# Design review: an antibody Fv against a DUF1232 domain-containing protein

The target was a DUF1232 domain-containing protein from an unclassified Candidatus Dadabacteria.

Target sequence: MQINSQTRLDRYIFEAVTKAGTLLNDRRALFSLIGSASAKIESSSGRIASIKNDLATVVELLKAWARGEYREVPWSTLLLGTGAVIYFVNPFDAIPDILPAAGLLDDASVIGFVLAAAKNDIVKFRNHKTDAAHPDTTD

Starting antibody Fv, with heavy chain (HC) and light chain (LC) each numbered sequentially: VH: EVQLQQSGPDLVKPGASVKISCKTSGYSFTGDALHWVKQSHGKSLEWIGGIIADVGFTSYNQKFKDKATMTVDKSSSTGYMELRSLTSEDSAVYYCTRVSLFKSPSDAFDYWGQGTLVTVSS VL: DIQMTQTTSSLSASLGDRVTITCSASQGIRNRLNWYQQKPDGTVKLLIYYASKLFSGVPSRFSGSGSGTDYSLTISNLEPEDIATYYCQQNDADELTFGGGTKLEIK

Computed backbone of the complex, before any changes:
């Protein structure tokens, strides 16, 4: 059972990250995803509290990247972050009936696992935003 | 130009393992998912699995999940597939191929290696 | 798993002919259908993706069509280098599957 759970997680992430590559090259689709994710985060209750700050940071990173405002980020982080956001926004539409058990409904665990691999870059971007929030260092 | 160069043919004994390499060039390795395909006796093609080069995540055809292990070495732009516990049923040509994560088509195998013949002696 | 069927395993045609190779899926695959050419030396190349889109560098005499469960590859004006085996492949399901192949020979 544990081997089967890890195998399903790997397949699920593989699909989401593959779709992420396509979205990163489609500016309109990427901004649509960003908008949907922002709205869903704002309406979310405490069920995603453990990942909410990191997920919100990733959405802002993607927005800054798409606008050309923050480009020094590894492709692996863009792929992982975008994949996590795709899963967050459309868990049933993207991968319908892939987890008939309630396992995929534990979104915080799956998304948190993906975001942990990008944690250093999430922290780097968060620090970048803090520096940019000081008016004397921002145009 | 995009190229996938596979290791040469292997003759191996039953029960042993073999590791096939797939060296890529002509583009950024981290922009790919590498896939492996089996062709027995010049017959139809069977998908074995895929691996996302930059992050190492894998998806296996259930038929091959206990037979094959895919890995990547980003520093050498090389993917690997190890086949274990070989039997005569594993004698085949094995191809590596890729899906570009960033360019269309992003859901087709656009470039293929030359194939690696594996022969398991009886 | 989605089963892909190419009912014609071998086909003979003359140079200059128009050749059509068919492929059917056990369920609808939403045009997520690719065509590959395998030369006698084992070389494999992508021809058509998403049912009808021509891959870069592939001659315009190749075309793809179909929808739902039924798809086809057409070669207009057959040339000697078109001697090969042609495979369809679906990527609608997580486990990718290929058709059995259609070997094309010149009379």
């Amino acid at each position: 059972m544990q081997i089967n759970s890890q195998t399903r997680l790997d397949r699920y992430i593989f699909e989401a990250v593959t779709k992420a590559g396509t979205l990163l090259n489609d500016r309109r689709a990427l901004f649509s995803l960003i908008g949907s994710a922002s709205a869903k985060i704002e309406s979310s209750s405490g069920r995603i509290a453990s990942i909410k700050n990191d997920l919100a940071t990733v959405v802002e990173l993607l927005k800054a990247w798409a606008r050309g405002e923050y480009r020094e980020v590894p492709w692996s982080t863009l792929l992982l972050g975008t994949g996590a956001v795709i899963y967050f926004v459309n868990p049933f539409d993207a991968i319908p009936d892939i987890l008939p058990a309630a396992g995929l409904l534990d979104d915080a665990s799956v998304i948190g696992f993906v975001l942990a691999a990008a944690k250093n870059d999430i922290v780097k971007f968060r620090n970048h935003k803090t520096d940019a929030a000081h008016p004397d260092t921002t145009d | 130009e995009v190229q996938l160069q596979q290791s040469g043919p292997d003759l191996v004994k039953p029960g042993a393992s073999v590791k096939i390499s797939c060296k890529t060039s002509g583009y950024s390795f981290t922009g790919d998912a590498l896939h492996w395909v089996k062709q027995s006796h010049g017959k139809s093609l069977e998908w074995i699995g895929g691996i996302i080069a930059d992050v190492g995540f894998t998806s296996y055809n259930q038929k091959f999940k206990d037979k094959a292990t895919m890995t990547v070495d980003k520093s050498s732009s090389t993917g690997y597939m190890e086949l274990r516990s070989l039997t005569s049923e594993d004698s085949a040509v094995y191809y590596c191929t890729r899906v570009s994560l960033f360019k269309s088509p992003s859901d087709a195998f656009d470039y293929w290696g030359q194939g690696t013949l594996v022969t398991v002696s009886s | 798993d989605i089963q892909m069927t190419q009912t014609t395993s071998s086909l003979s045609a003359s140079l200059g002919d128009r050749v059509t190779i068919t492929c059917s899926a056990s369920q609808g695959i939403r045009n997520r259908l690719n065509w590959y050419q395998q030369k006698p030396d084992g070389t494999v190349k992508l021809l058509i993706y998403y049912a009808s889109k021509l891959f870069s560098g592939v001659p315009s005499r190749f075309s793809g069509s179909g929808s739902g469960t039924d798809y086809s590859l057409t070669i207009s004006n057959l040339e000697p280098e078109d001697i090969a085996t042609y495979y369809c492949q679906q990527n609608d399901a997580d486990e990718l599957t290929f058709g059995g192949g259609t070997k094309l020979e010149i009379k």

All structures and outcomes below were computed, not measured, so real binding could differ.

## 1. HC D54N and HC F102V

The first candidate changed two loops of the starting design. In CDR-H2, HC Asp54 lay against target Ser76, and its side chain hydrogen-bonded to that residue's backbone. In CDR-H3, HC Phe102 covered target Gly21 and Trp75, while its backbone hydrogen-bonded to Asn25. Asparagine removed the charge at 54; valine removed the aromatic ring at 102.

The modelled interface deteriorated, and the starting design remained the best design so far. The candidate's placement was too uncertain for new contacts to be read. Valine's smaller surface may have covered Trp75 poorly, but the pair does not show which substitution did the harm.

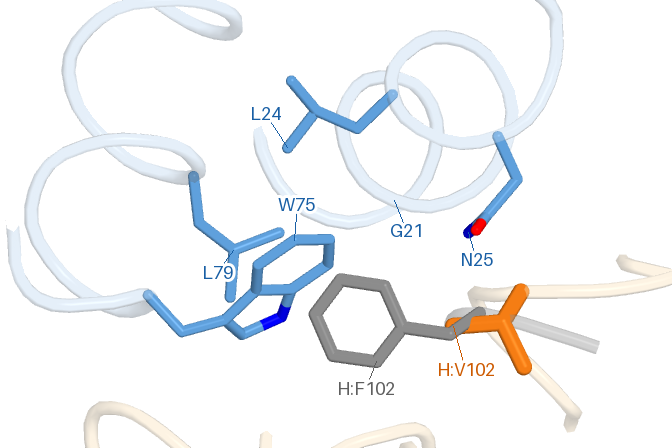
HC F102V near target Gly21, Leu24, Asn25, Trp75 and Leu79, with the old side chain in gray, the new one in orange and the target's residues in blue. These views use one predicted model apiece and draw its polar contacts as dashes; the text counts only contacts that most of the models share.

## 2. HC S106P

HC Ser106, also in CDR-H3, hydrogen-bonded to target Thr22. Proline took its place, exchanging a small polar side chain for one with no hydroxyl group.

Predicted binding was about the same, so the substitution was not kept. Pro106 made only marginal contact with Thr22. The original hydrogen bond was therefore probably worth little to the predicted interface.

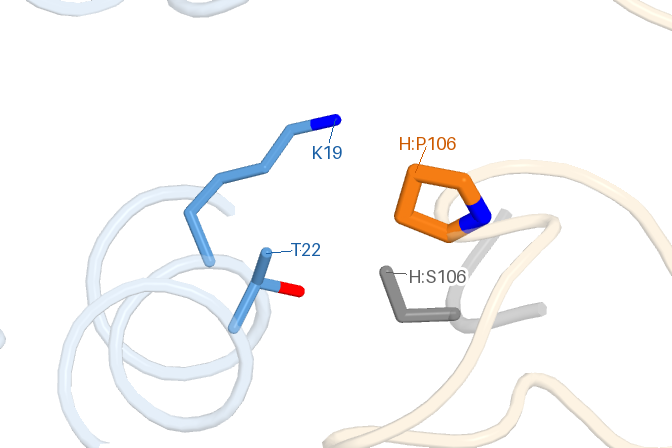
HC S106P beside target Lys19 and Thr22.

## 3. HC D54Q and HC F57H

This candidate returned to CDR-H2 of the starting design. Glutamine replaced HC Asp54, which held the backbone of target Ser76 through its side chain. Histidine replaced HC Phe57, whose ring rested on target Ile13 and Leu80. Glutamine is longer than aspartate but uncharged; histidine is aromatic but more polar than phenylalanine.

The candidate was expected to be a weaker binder, and the starting design stayed in place. No reliable arrangement emerged, so the fate of the old contacts is unknown. A more polar ring may have suited Ile13 and Leu80 less well, though the loss of charge at 54 could equally have contributed.

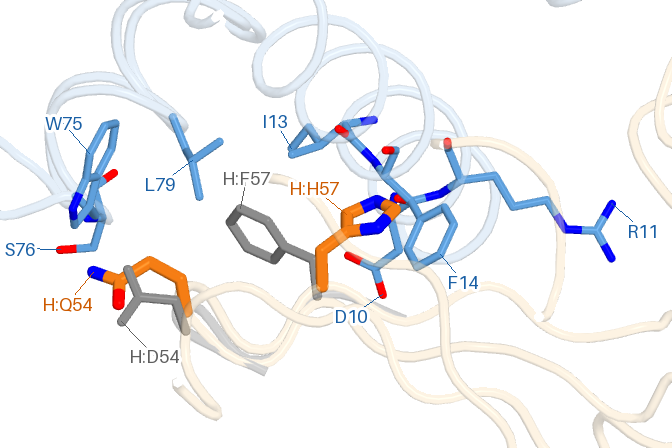
HC D54Q and HC F57H, laid onto the earlier design's pose, near target Asp10, Arg11, Ile13, Phe14, Trp75, Ser76 and Leu79.

## 4. HC F57E and HC L101P

Glutamate was placed at HC 57, where phenylalanine had rested on target Ile13 and Leu80. At the same time, proline replaced HC Leu101 in CDR-H3. That leucine touched target Thr18 and Leu79, and its backbone hydrogen-bonded to the backbone of Thr22.

These substitutions were predicted to weaken binding, and neither was carried forward. Again the model settled on no trustworthy placement. A negative charge was probably a poor partner for the hydrophobic Ile13 and Leu80, but proline's effect at 101 cannot be separated from it.

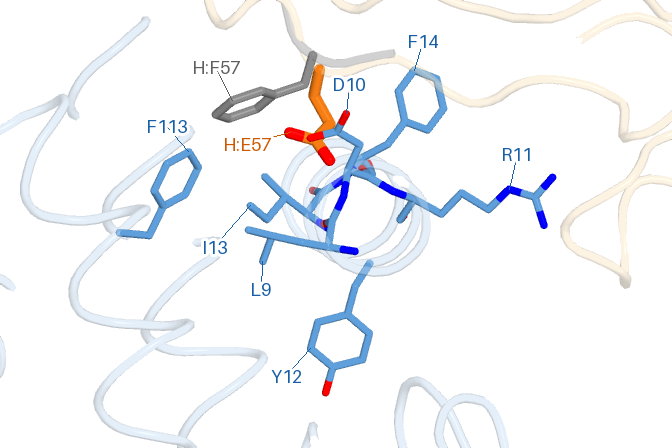
HC F57E, laid onto the earlier design's pose, near target Leu9, Asp10, Arg11, Tyr12, Ile13, Phe14 and Phe113.

## 5. HC L101I and HC S106D

Two CDR-H3 positions changed together. HC Leu101, in contact with target Thr18 and Leu79 and backbone-bonded to Thr22, became isoleucine, a hydrophobic residue of the same size but different branching. HC Ser106, hydrogen-bonded to Thr22, became aspartate, which added a negative charge.

Predicted binding was weaker, leaving the starting design as the reference. The contacts could not be read with any assurance. Of the two, the new charge was the larger chemical change and so the likelier culprit, but this candidate alone could not settle that.

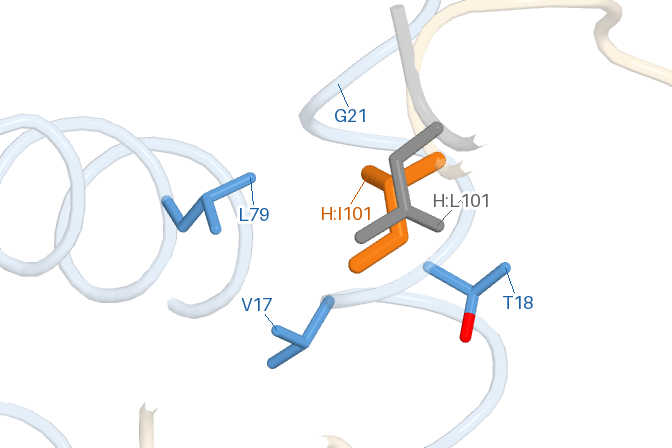
HC L101I near target Val17, Thr18, Gly21 and Leu79.

## 6. HC G50D

HC Gly50 sat in CDR-H2 at the edge of the interface, with only slight contact to target Phe14. Aspartate gave this position a side chain and a negative charge.

The modelled interface deteriorated, so Gly50 was retained. The predicted placement was not dependable enough to show what Asp50 touched. A charge introduced close to the aromatic Phe14 was probably unfavorable.

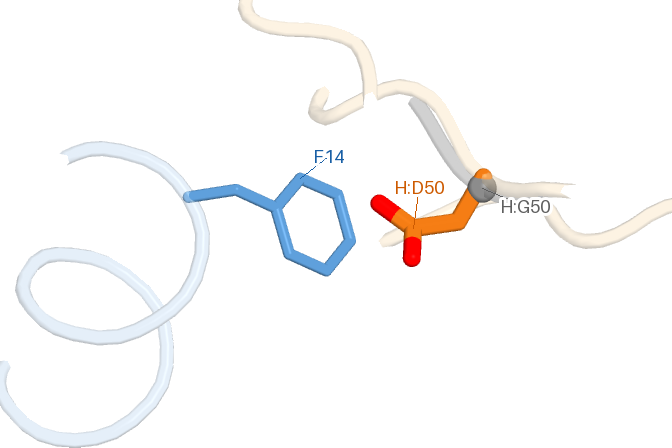
HC G50D, laid onto the earlier design's pose, beside target Phe14.

## 7. HC D54E

Position 54 changed alone this time. HC Asp54 touched target Ser76 and hydrogen-bonded to its backbone through the side chain. Glutamate kept the negative charge and was one carbon longer.

The substitution was predicted to boost binding by a large margin. It was carried forward, making this the best design so far. Glu54 kept the hydrogen bond to the Ser76 backbone and now also lay against target Trp75 and Leu79. Elsewhere, LC Asp94 gained a salt bridge with target Arg8, while HC Ser106 lost its hydrogen bond to Thr22. The longer side chain probably helped by reaching more of the target without giving up its charge.

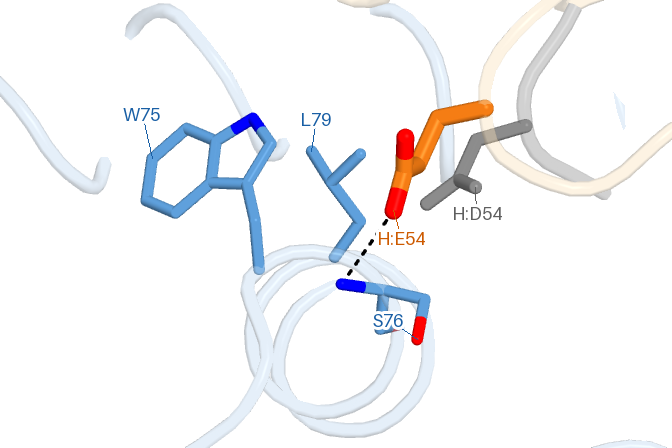
HC D54E near target Trp75, Ser76 and Leu79.

## 8. HC H35V

With Glu54 in place, the next candidate changed CDR-H1. HC His35 rested against target Phe14, and valine replaced it with a smaller, nonaromatic side chain.

The candidate was expected to be a much weaker binder, and His35 stayed. Val35 had no lasting contact with the target, and the whole pose shifted. HC Trp47 picked up target Arg11 and HC Leu101 picked up Leu79, but HC Phe57 lost Val17. Valine was probably too small to replace histidine's contact with Phe14.

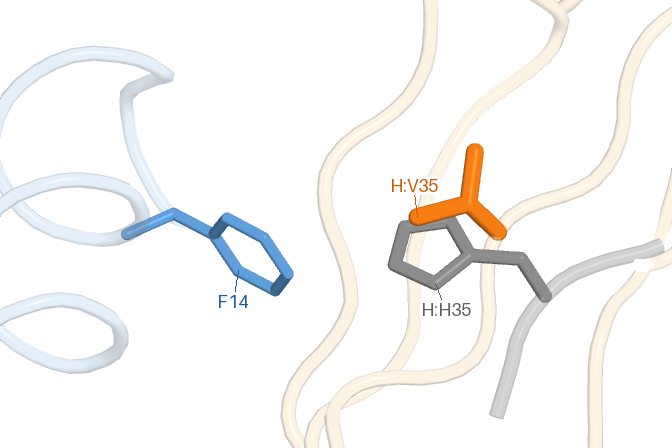
HC H35V beside target Phe14.

## 9. HC G50L and HC T58F

Two CDR-H2 residues on the fringe of the interface were enlarged together. HC Gly50 and HC Thr58 each made only slight contact with target Phe14; leucine and phenylalanine offered far more hydrophobic surface.

The modelled interface was no better and no worse overall, and neither substitution was kept. The antibody adopted a different pose, in which Leu50 lay against target Trp75 and the backbone of Phe58 hydrogen-bonded to Asn25. These contacts do not explain why the outcome stayed level.

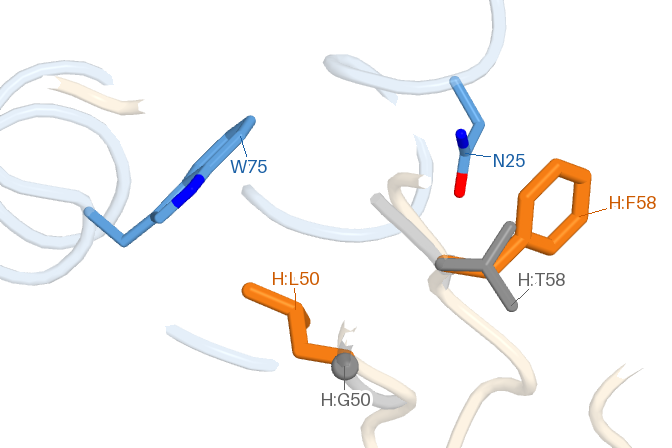
HC G50L and HC T58F near target Asn25 and Trp75, with the old binder laid onto the new pose.

## 10. HC F57G

In the best design so far, HC Phe57 covered target Ile13, Val17 and Leu80. Glycine removed its side chain entirely.

Predicted binding was far weaker, so Phe57 remained. No firm pose was found for the candidate. Because this substitution stood alone, the result points directly to position 57: the hydrophobic side chain probably supplied contact that glycine could not.

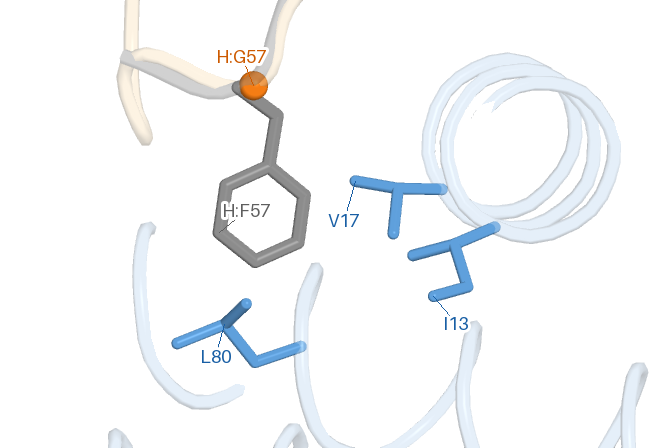
HC F57G, laid onto the earlier design's pose, near target Ile13, Val17 and Leu80.

## 11. HC F57L and HC T58E

Leucine replaced HC Phe57, which covered target Ile13, Val17 and Leu80, trading an aromatic ring for a smaller hydrophobic side chain. Beside it, glutamate replaced HC Thr58, which had only grazed target Phe14.

The pair was predicted to strengthen binding, and both substitutions were carried forward into the best design so far. The pose shifted: Leu57 settled against target Phe14 and Val17, and Glu58 reached Gln2. HC Glu54 gave up its contact with Trp75. Leucine probably worked at 57 because it stayed hydrophobic, but the gain belongs to the pair, since neither substitution was tested alone.

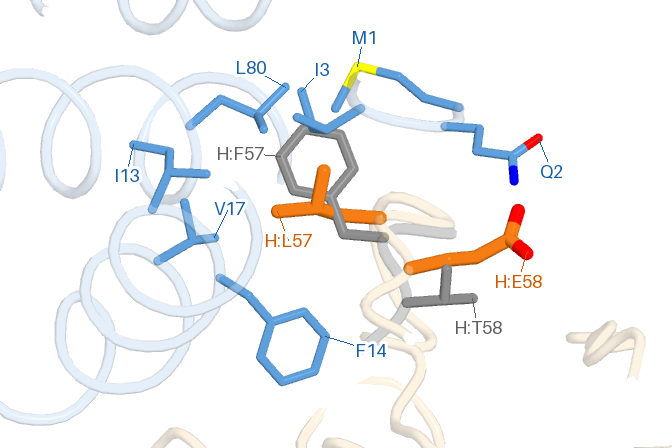
HC F57L and HC T58E near target Met1, Gln2, Ile3, Ile13, Phe14, Val17 and Leu80.

## 12. LC D94T

The light chain came next. In CDR-L3, LC Asp94 formed a salt bridge with target Arg8, and its backbone hydrogen-bonded to Arg11. Threonine was smaller in charge terms only: polar, but neutral.

Predicted binding barely moved, and Asp94 was kept. Thr94 preserved the backbone hydrogen bond to Arg11 and lay against Arg11 and Tyr12, but could not form the salt bridge. The new contacts may have offset its loss.

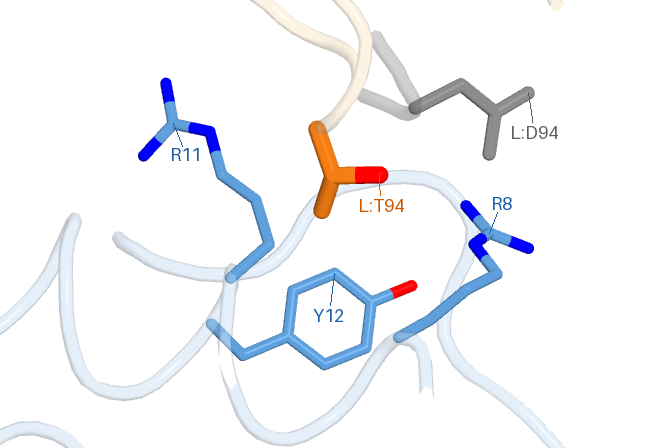
LC D94T near target Arg8, Arg11 and Tyr12, with the old binder laid onto the new pose.

## 13. HC L101I

Isoleucine was placed at HC 101 without any companion. In the best design so far, Leu101 touched target Thr18, and its backbone hydrogen-bonded to the backbone of Thr22.

The modelled interface improved, and Ile101 was carried forward. It kept both interactions and added contact with target Leu79. The backbone of HC Glu58 also gained a hydrogen bond to the backbone of Met1. Isoleucine's different branching may have suited this hydrophobic spot better. The earlier failure alongside S106D came from a different background, so it does not count cleanly against isoleucine.

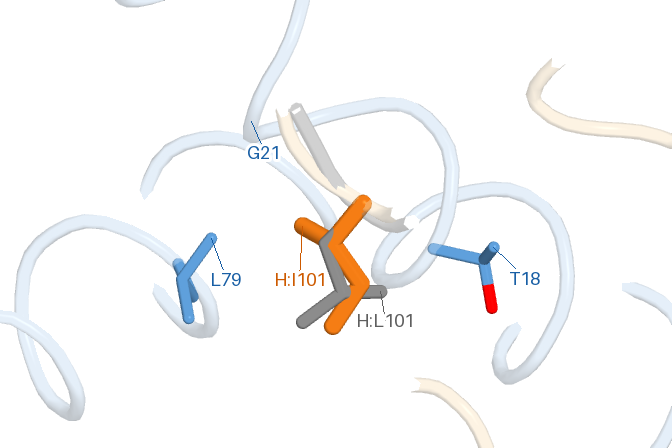
HC L101I near target Thr18, Gly21 and Leu79.

## 14. HC I101D and LC L96F

Aspartate replaced the new HC Ile101, which touched target Thr18 and Leu79 and was backbone-bonded to Thr22. In CDR-L3, phenylalanine replaced LC Leu96, which lay against target Arg11.

The candidate was expected to be a far weaker binder, and neither substitution was kept. Asp101 retained only a trace of contact with Thr22, whereas Phe96 still covered Arg11. As the pose shifted, HC Phe102 lost Gly21 and its backbone bond to Asn25, and HC Glu58 lost Met1; HC Ala33 gained Phe14. A charge probably fitted poorly beside Leu79, although the two substitutions were not separated.

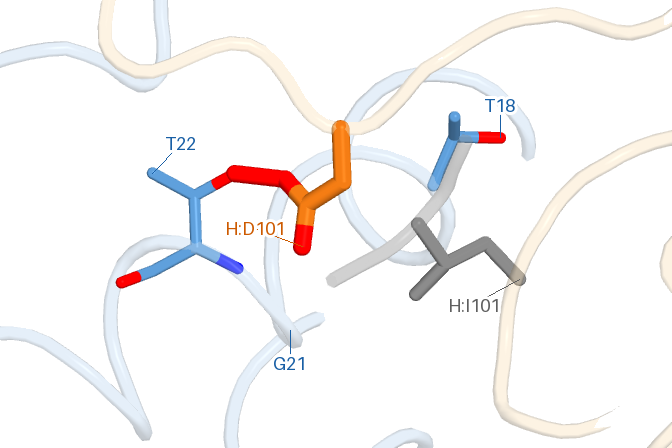
HC I101D near target Thr18, Gly21 and Thr22, with the old binder laid onto the new pose.

## 15. HC F102G

HC Phe102 lay against target Gly21, Trp75 and Leu79, with its backbone hydrogen-bonded to Asn25. Glycine left the backbone but removed the ring.

This substitution was predicted to diminish binding severely, and Phe102 stayed. Gly102 kept the bond to Asn25 but none of the side-chain contacts. Farther away, HC Gly56, Leu57 and Glu58 all lost contacts with Met1. The backbone bond was evidently not enough in the model, probably because the aromatic surface was missing.

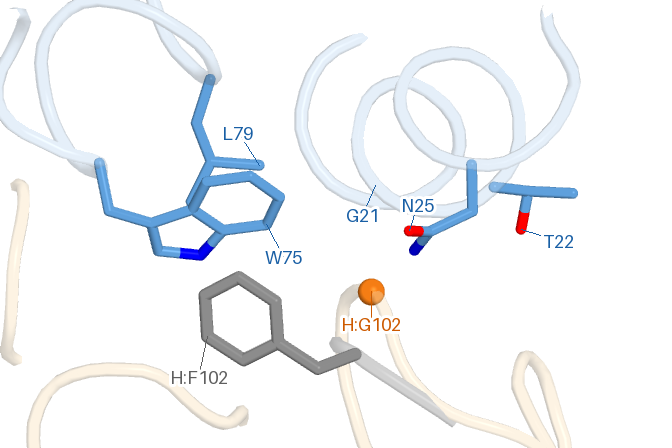
HC F102G near target Gly21, Thr22, Asn25, Trp75 and Leu79.

## The overall best design

The best design overall carried four HC substitutions, D54E, F57L, T58E and L101I, and an unchanged LC. It was predicted to bind far more strongly than the starting design.

Final design, HC and LC: VH: EVQLQQSGPDLVKPGASVKISCKTSGYSFTGDALHWVKQSHGKSLEWIGGIIAEVGLESYNQKFKDKATMTVDKSSSTGYMELRSLTSEDSAVYYCTRVSIFKSPSDAFDYWGQGTLVTVSS VL: DIQMTQTTSSLSASLGDRVTITCSASQGIRNRLNWYQQKPDGTVKLLIYYASKLFSGVPSRFSGSGSGTDYSLTISNLEPEDIATYYCQQNDADELTFGGGTKLEIK

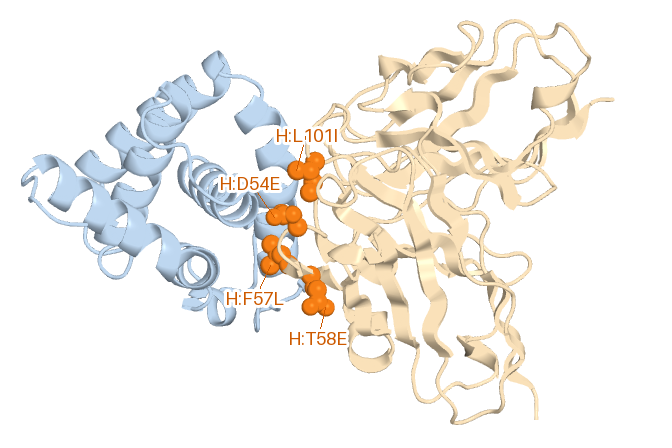
The whole final complex, with the target in pale blue, the binder in pale orange and the side chains that differ from the start as orange spheres.

## What this target wants from a binder

The predictions favored a largely hydrophobic heavy-chain interface with a few well-placed polar contacts. At HC 102, they favored phenylalanine against Gly21, Trp75 and Leu79: glycine alone was very damaging, and valine failed in a pair. At HC 35, histidine against Phe14 was favored over valine.

HC 57 called for a hydrophobic side chain. Glycine alone failed badly, histidine and glutamate failed in pairs, and leucine succeeded alongside T58E. HC 101 also favored a hydrophobic residue near Thr18 and Leu79, with isoleucine ahead of leucine in the later background. Proline and aspartate did poorly there, though only in pairs.

At HC 54, glutamate was the clear preference, combining charge with reach to Ser76 and its neighbors. The neutral asparagine and glutamine were tested only with other substitutions, so the evidence against them is weaker.

Other positions were more tolerant or less certain. HC 106 accepted proline, while aspartate there remained suspect. HC 50 was best spared a negative charge, and glutamate at HC 58 was supported only together with F57L. LC 94 accepted aspartate or threonine, and LC Leu96 contacted Arg11 but was never tested alone. Overall, the predictions advised against stripping away the hydrophobic contacts at HC 57 and 102, or placing negative charge among them.